# Reading a nanobody interface, substitution by substitution

The starting design is a 123-residue nanobody modelled against the uncharacterized 11.0 kDa protein of the thcB-thcC intergenic region of Rhodococcus erythropolis. All structures and effects on binding described here are computed predictions, not laboratory measurements.

Target: MYRVTIVYNHPADPAAFDEHYSSKHVPLVQQIPSVKRFAAGKCDSLDGNPPSAYALAQLYFESKAEAGQAFASPEGQNAAADVANFASGGVTMLFTDEETVLP

Starting design: DVQLVESGGGLVQPGGSLRLSCAASGFTISDYLVGWFRQAPGKEREFIGAINSKLNFTFYAVSEWGRFTISRDNSKNTLYLQMNSLRPEDTAVYYCAAATRPISILAEDYDYWGQGTLVTVSS

Numbering is sequential along each chain, with no antibody scheme. The binder's CDR2 and adjoining framework lie along a target strand, where binder Asn56, Thr58 and Tyr60 hydrogen-bond backbone to backbone with target Val91 and Met93. CDR3 rests mainly against the target's helices. Each candidate is compared with its parent, the best design so far.

## N56F

Problem: Binder Asn56 touches target Gly90 and pairs with Val91. What does phenylalanine do here?

Solution: It is predicted to be deleterious. No reliable bound arrangement emerges, so contacts cannot tell us why.

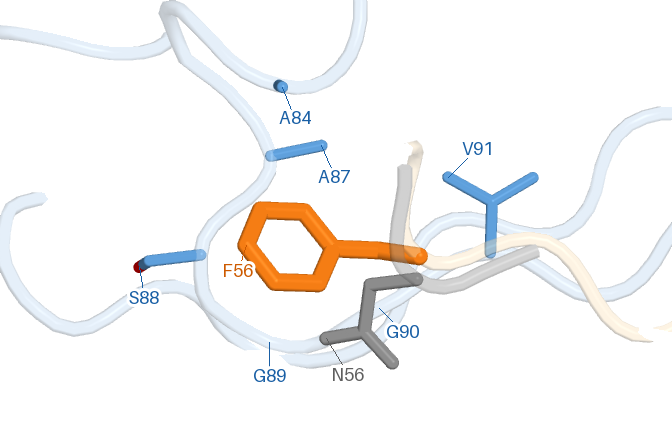
N56F near target Gly90 and Val91, with the old side chain gray, the new one orange and target residues blue. In every panel, a dashed line is a polar contact in that particular model; only those that persist from model to model count as bonds in the text.

## N56R + R101G + I103F

Problem: Binder Asn56 touches target Gly90, Arg101 meets target Ala72, and Ile103 meets target Phe71 and Ala80. What if all three change?

Solution: The candidate comes out behind in the prediction. Its placement is uncertain, and no single substitution can be blamed.

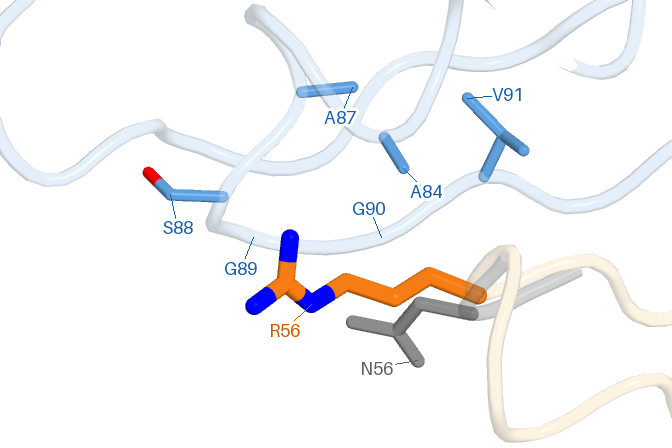
N56R near target Ser88, Gly90 and Val91.

## R101L + I103F

Problem: Arg101 lies on target Ala72, and Ile103 on target Phe71 and Ala80. How do leucine and phenylalanine compare?

Solution: The pair is predicted to be neutral and is not kept. Leu101 meets target Gln77, while Phe103 adds target Met93 and a backbone hydrogen bond to Gln77. Opposing effects could be cancelling.

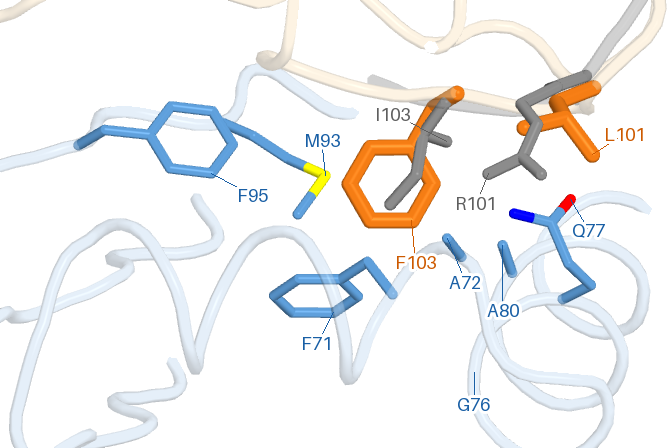
R101L + I103F near target Phe71, Gln77 and Met93.

## L55W + F57L + I103W

Problem: Leu55 touches target Ala81, Phe57 covers target Ala80, Val83, Val91 and Met93, and Ile103 meets target Phe71. What follows from redistributing their bulk?

Solution: Binding is predicted to be weaker. Without a dependable model of the complex, the cause stays open.

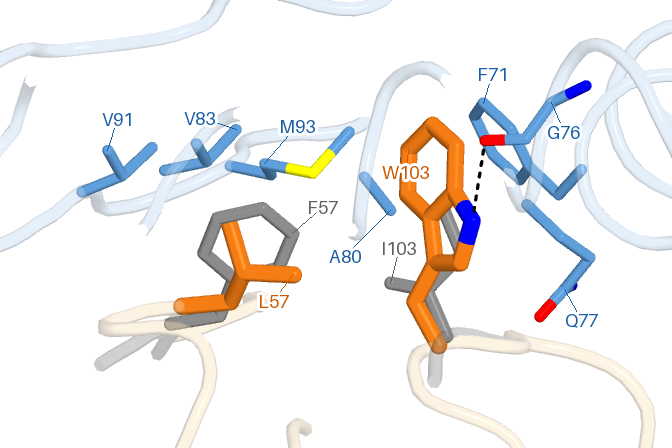
F57L + I103W near target Phe71, Val83 and Met93.

## L55V + N56Y

Problem: Leu55 sits on target Ala81, and Asn56 on target Gly90. What if the first shrinks and the second grows?

Solution: This is predicted to be damaging, and the starting design remains the parent. The binder finds no convincing placement to interpret.

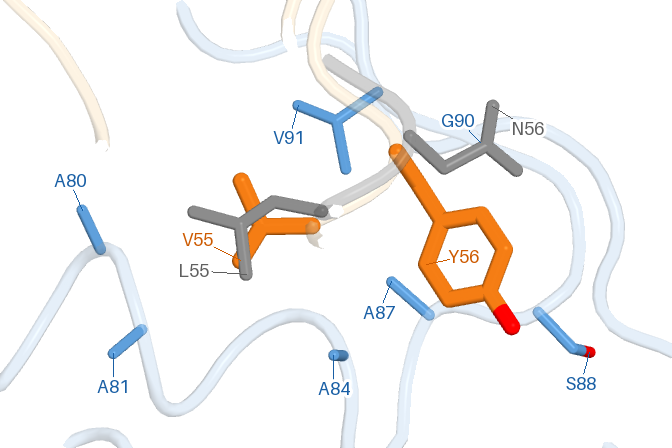
L55V + N56Y near target Ala81, Gly90 and Val91.

## F57I + P102V

Problem: Phe57 covers target Ala80, Val83, Val91 and Met93, while Pro102 leans on target Gln77. How do two branched aliphatic residues fare?

Solution: They are predicted to boost binding greatly, and this becomes the parent. Ile57 keeps all but target Ala80, which Val102 now covers while its backbone hydrogen-bonds to target Gln77. Proline lacks an amide hydrogen, so replacing it may enable that bond, though neither substitution is tested alone.

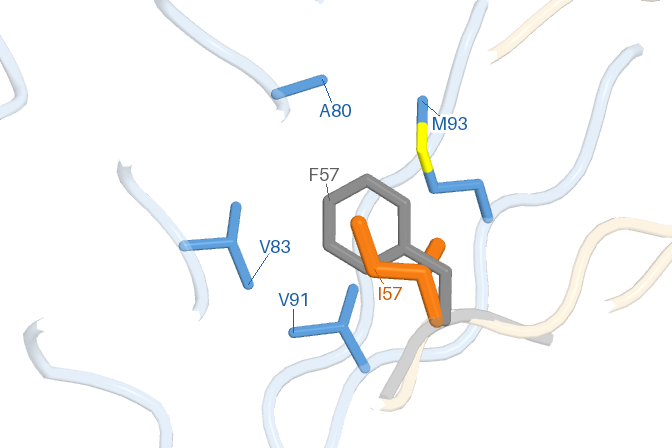
F57I near target Ala80, Val83, Val91 and Met93.

## I103F

Problem: Ile103 now touches target Phe71, Ala80 and Met93, with a backbone hydrogen bond to target Gln77. What does phenylalanine alone do?

Solution: It is predicted to be strongly deleterious. The ring reaches target Phe95, but the hydrogen bond disappears and binder Trp65 leaves target Leu94. The bulk may shift the binder out of position.

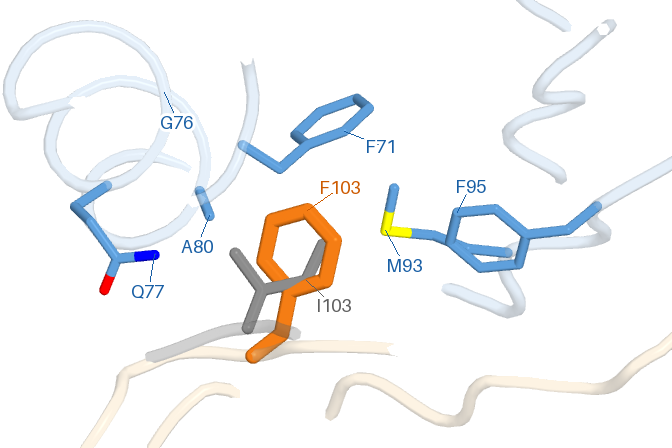
I103F near target Phe71, Gln77, Met93 and Phe95.

## R101L

Problem: Arg101 now hydrogen-bonds to the backbone of target Ala72. What happens with leucine?

Solution: The candidate is predicted to bind more tightly and becomes the parent. Leu101 rests against target Gln77. That packing may be worth more than a bond that ties down a long, flexible side chain.

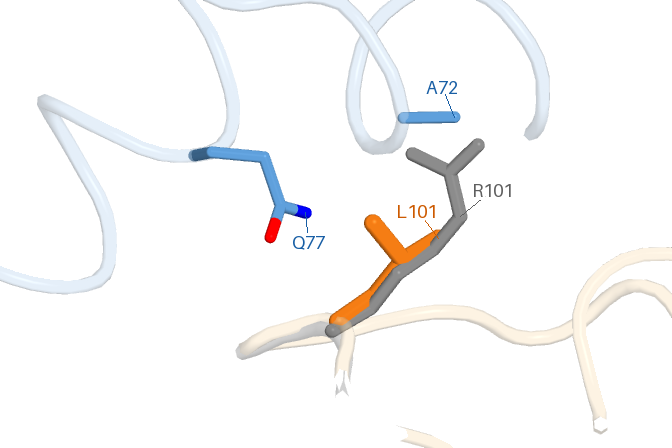
R101L near target Ala72 and Gln77.

## A99Y + L101G + L106T

Problem: Binder Ala99 has no lasting contact, Leu101 meets target Gln77, and Leu106 meets target Gly68. What if the alanine grows and both leucines shrink?

Solution: The set is predicted to be tolerated but is not kept. All three new residues merely graze the target. Binder Leu55 and Val102 gain target Ala84 and Ala81, respectively, perhaps compensating.

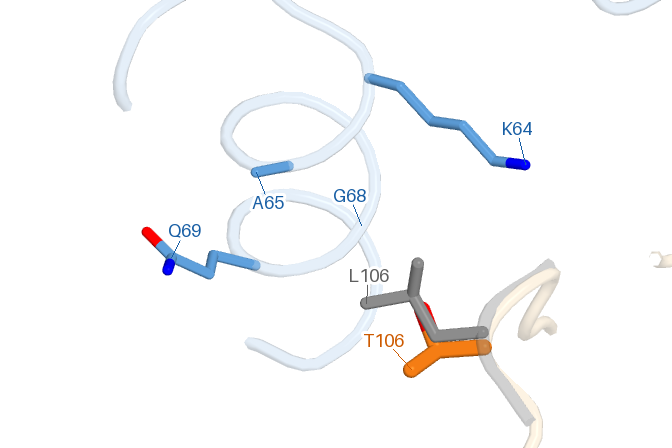
L106T near target Lys64, Gly68 and Gln69.

## I57W

Problem: Ile57 nestles against target Val83, Val91 and Met93. How does this hydrophobic patch respond to tryptophan?

Solution: The substitution is predicted to diminish binding. Trp57 adds target Ala80 and other contacts appear, but binder Tyr60 and Trp65 lose target Leu94. The large ring probably disturbs packing farther along the strand.

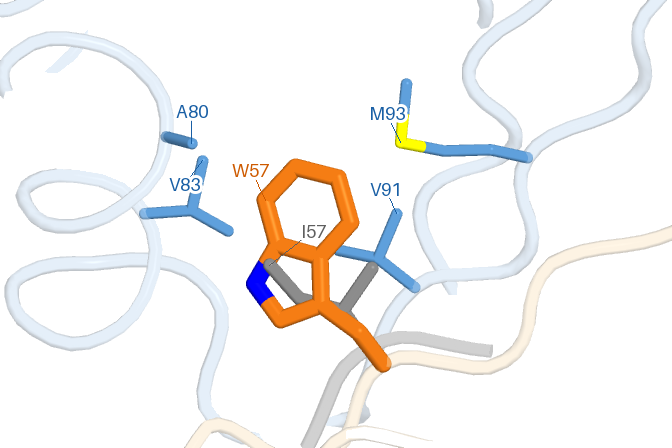
I57W near target Ala80, Val83, Val91 and Met93.

## D109I

Problem: Binder Asp109 brushes target Gly68 and Ala72. Does trading its charge for a hydrophobic group matter?

Solution: The effect is predicted to be neutral, and the parent stands. Ile109 only skims target Ala72, suggesting a peripheral position.

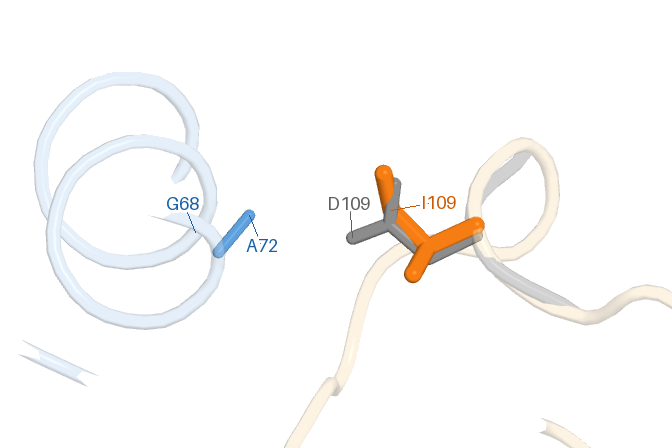
D109I near target Gly68 and Ala72.

## T58L + L106E + D109V

Problem: Thr58 pairs with target Val91 and Met93, while Leu106 touches target Gly68 and Asp109 grazes it. What does replacing all three do?

Solution: The prediction puts this candidate behind. Leu58 keeps the backbone bonds, but Glu106 hardly reaches the target, Val109 makes no stable contact, and binder Ile57 loses target Val91. Packing seems to loosen, with no one substitution clearly responsible.

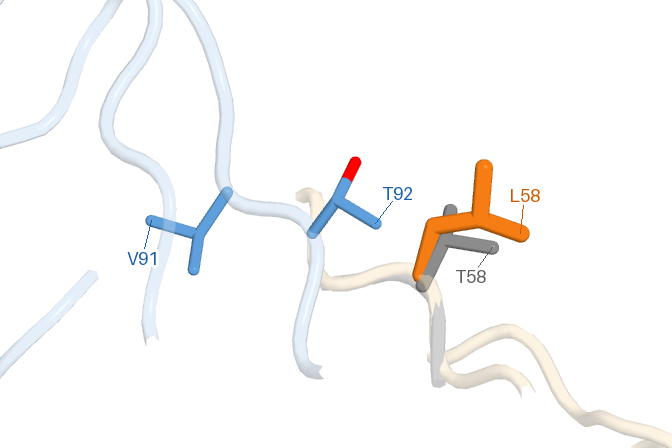
T58L near target Val91 and Thr92.

## N56Q + L101F + L106F

Problem: Binder Asn56, Leu101 and Leu106 touch target Gly90, Gln77 and Gly68, respectively. What if each grows?

Solution: The candidate is predicted to bind more weakly. Gln56 hydrogen-bonds to the backbone of target Ser88, and the rings add target Ala72 and Gln69. Contacts with target Ala81, Leu94 and Tyr2 are lost elsewhere, which may outweigh the gains.

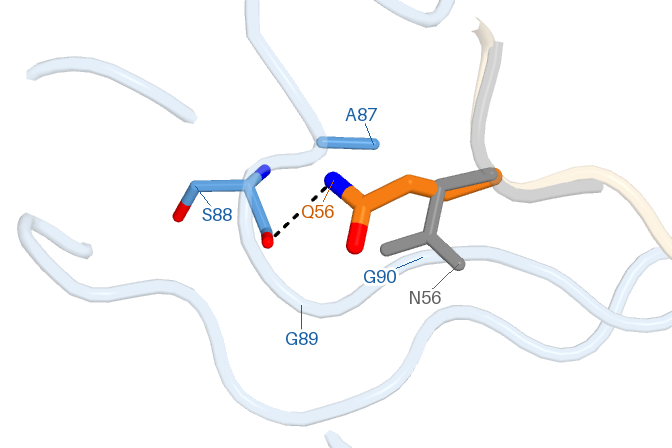
N56Q near target Ser88 and Gly90.

## I103F + L106H

Problem: Ile103 sits among target Phe71, Ala80 and Met93, and Leu106 on target Gly68. How do two rings fare?

Solution: They are predicted to be severely damaging. His106 keeps target Gly68, but Phe103 trades target Ala80 and Met93 for Phe95, whose backbone bonds to binder Tyr60 and Val62 vanish. Given its earlier effect alone, I103F is the likelier cause.

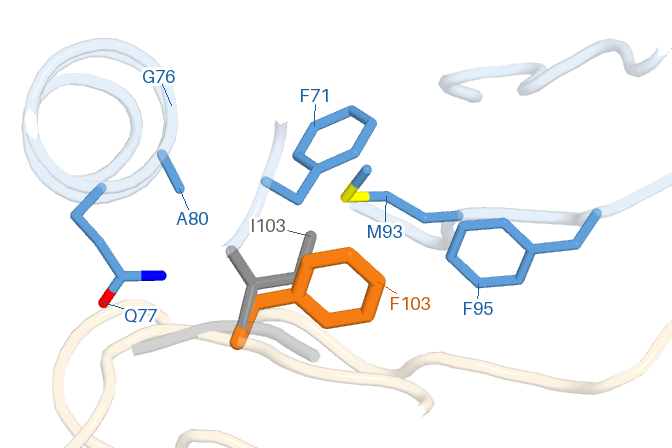
I103F near target Phe71, Ala80, Met93 and Phe95.

## N56L + L101Q

Problem: Polar Asn56 touches target Gly90, and nonpolar Leu101 touches target Gln77. What if they exchange character?

Solution: The exchange is predicted to be deleterious. Leu56 keeps its backbone pairing and adds target Ser88, whereas Gln101 makes only glancing contact. Lost packing at 101 is an incomplete explanation, since a candidate with glycine there is tolerated.

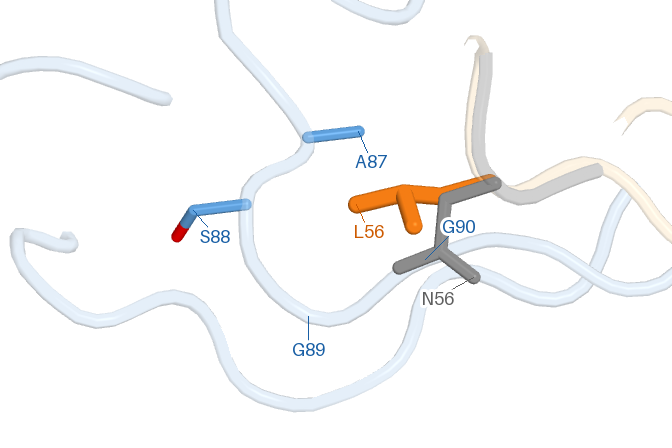
N56L near target Ser88 and Gly90.

## I57F + V102P

Problem: Ile57 touches target Val83, Val91 and Met93, and Val102 engages target Gln77 and Ala80. How do the original residues behave alongside binder Leu101?

Solution: They come out far behind in the prediction. Phe57 regains target Ala80, but Pro102 lacks the backbone bond to target Gln77, and Leu101 loses that residue too. This supports the value of the earlier pair without separating its members.

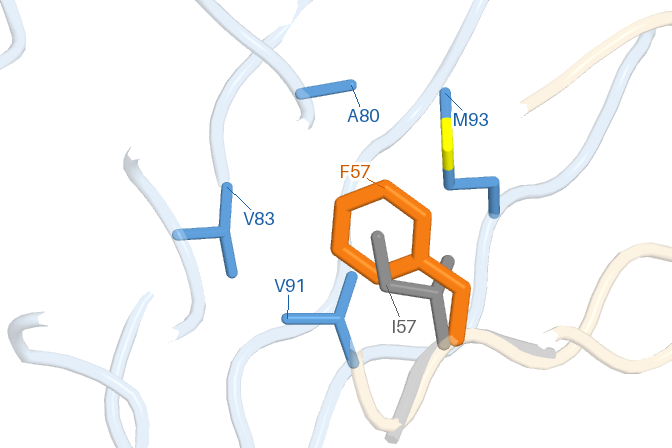
I57F near target Ala80, Val83, Val91 and Met93.

## N56H + F59L + I105E

Problem: Asn56 touches target Gly90, Phe59 covers target Met93 and Phe95, and Ile105 meets target Tyr2, Lys64 and Phe95. What do histidine, leucine and glutamate bring?

Solution: Together they are predicted to be advantageous, giving a new parent. His56 keeps only the pairing with target Val91, and Leu59 and Glu105 touch only target Phe95. Binder Leu55 and Val102 gain packing on target Ala84 and Gln77, respectively. The binder may settle better, but the contacts do not clearly explain the gain.

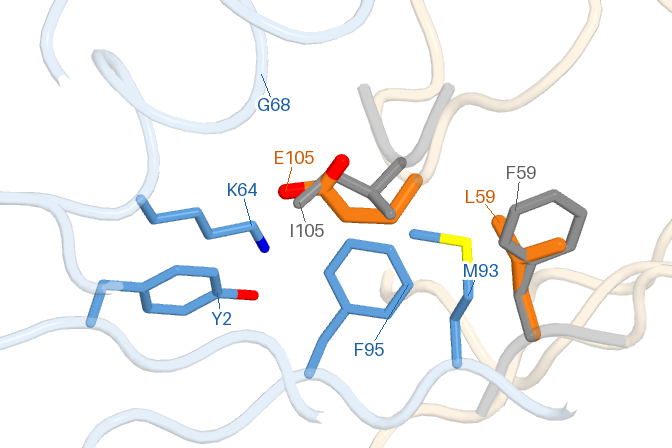
F59L + I105E near target Tyr2, Lys64, Met93 and Phe95.

## I57M + L59V + L101Y

Problem: Ile57 meets target Val83, Val91 and Met93, Leu59 meets target Phe95, and Leu101 now spans target Ala72 and Gln77. What does reshaping them do?

Solution: It is predicted to diminish binding sharply. All three keep their partners, but binder Tyr60, Trp65 and Val102 lose packing on target Thr92, Leu94 and Gln77, respectively. The new shapes may seat the binder less well.

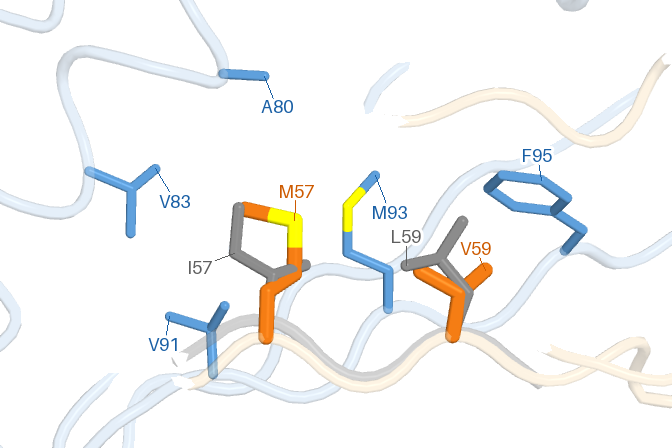
I57M + L59V near target Val83, Val91, Met93 and Phe95.

## V102S

Problem: Val102 lies against target Gln77 and Ala80, bonding to the former through its backbone. What changes with serine?

Solution: Serine is predicted to be tolerated, and the parent keeps valine. Ser102 loses the packing but retains the backbone bond and adds another hydrogen bond to target Gln77. Hydrogen bonding may therefore matter more here than hydrophobicity.

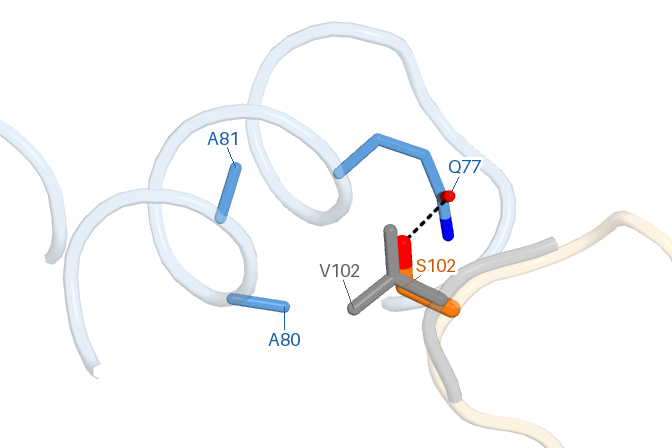
V102S near target Gln77, Ala80 and Ala81.

## N56H + F57I + F59L + R101L + P102V + I105E

The best design carries these substitutions. It is predicted to bind far more tightly than the start, through a confidently modelled interface.

Final design: DVQLVESGGGLVQPGGSLRLSCAASGFTISDYLVGWFRQAPGKEREFIGAINSKLHITLYAVSEWGRFTISRDNSKNTLYLQMNSLRPEDTAVYYCAAATLVISELAEDYDYWGQGTLVTVSS

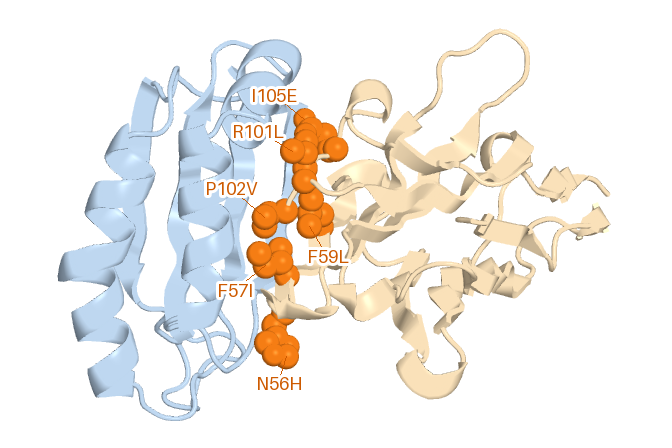
The final complex, with the target pale blue, the binder pale orange and side chains that differ from the start as orange spheres.

What does this target want from a binder? The predictions favor backbone pairing of binder positions 56, 58, 60 and 62 with target Val91, Met93 and Phe95, supported by binder Tyr60 and Trp65 packing against target Leu94. Between strand and helices, they favor compact, branched isoleucines at binder 57 and 103.

Around target Gln77, they favor leucine over arginine at binder 101, and valine or serine at 102, where the backbone hydrogen-bonds. Binder Leu55 and Leu106 supply nonpolar contacts with the helices. His56, Leu59 and Glu105 are supported only as a set.

The predictions argue against phenylalanine at binder 56, tryptophan at 57, the combination of Phe57 and Pro102, and phenylalanine at 103 once that combination is replaced. Position 56 deserves general caution, since every replacement tried except histidine belongs to a candidate that falls behind. More broadly, they disfavor bulk that adds a local contact at the expense of those along the target's strand.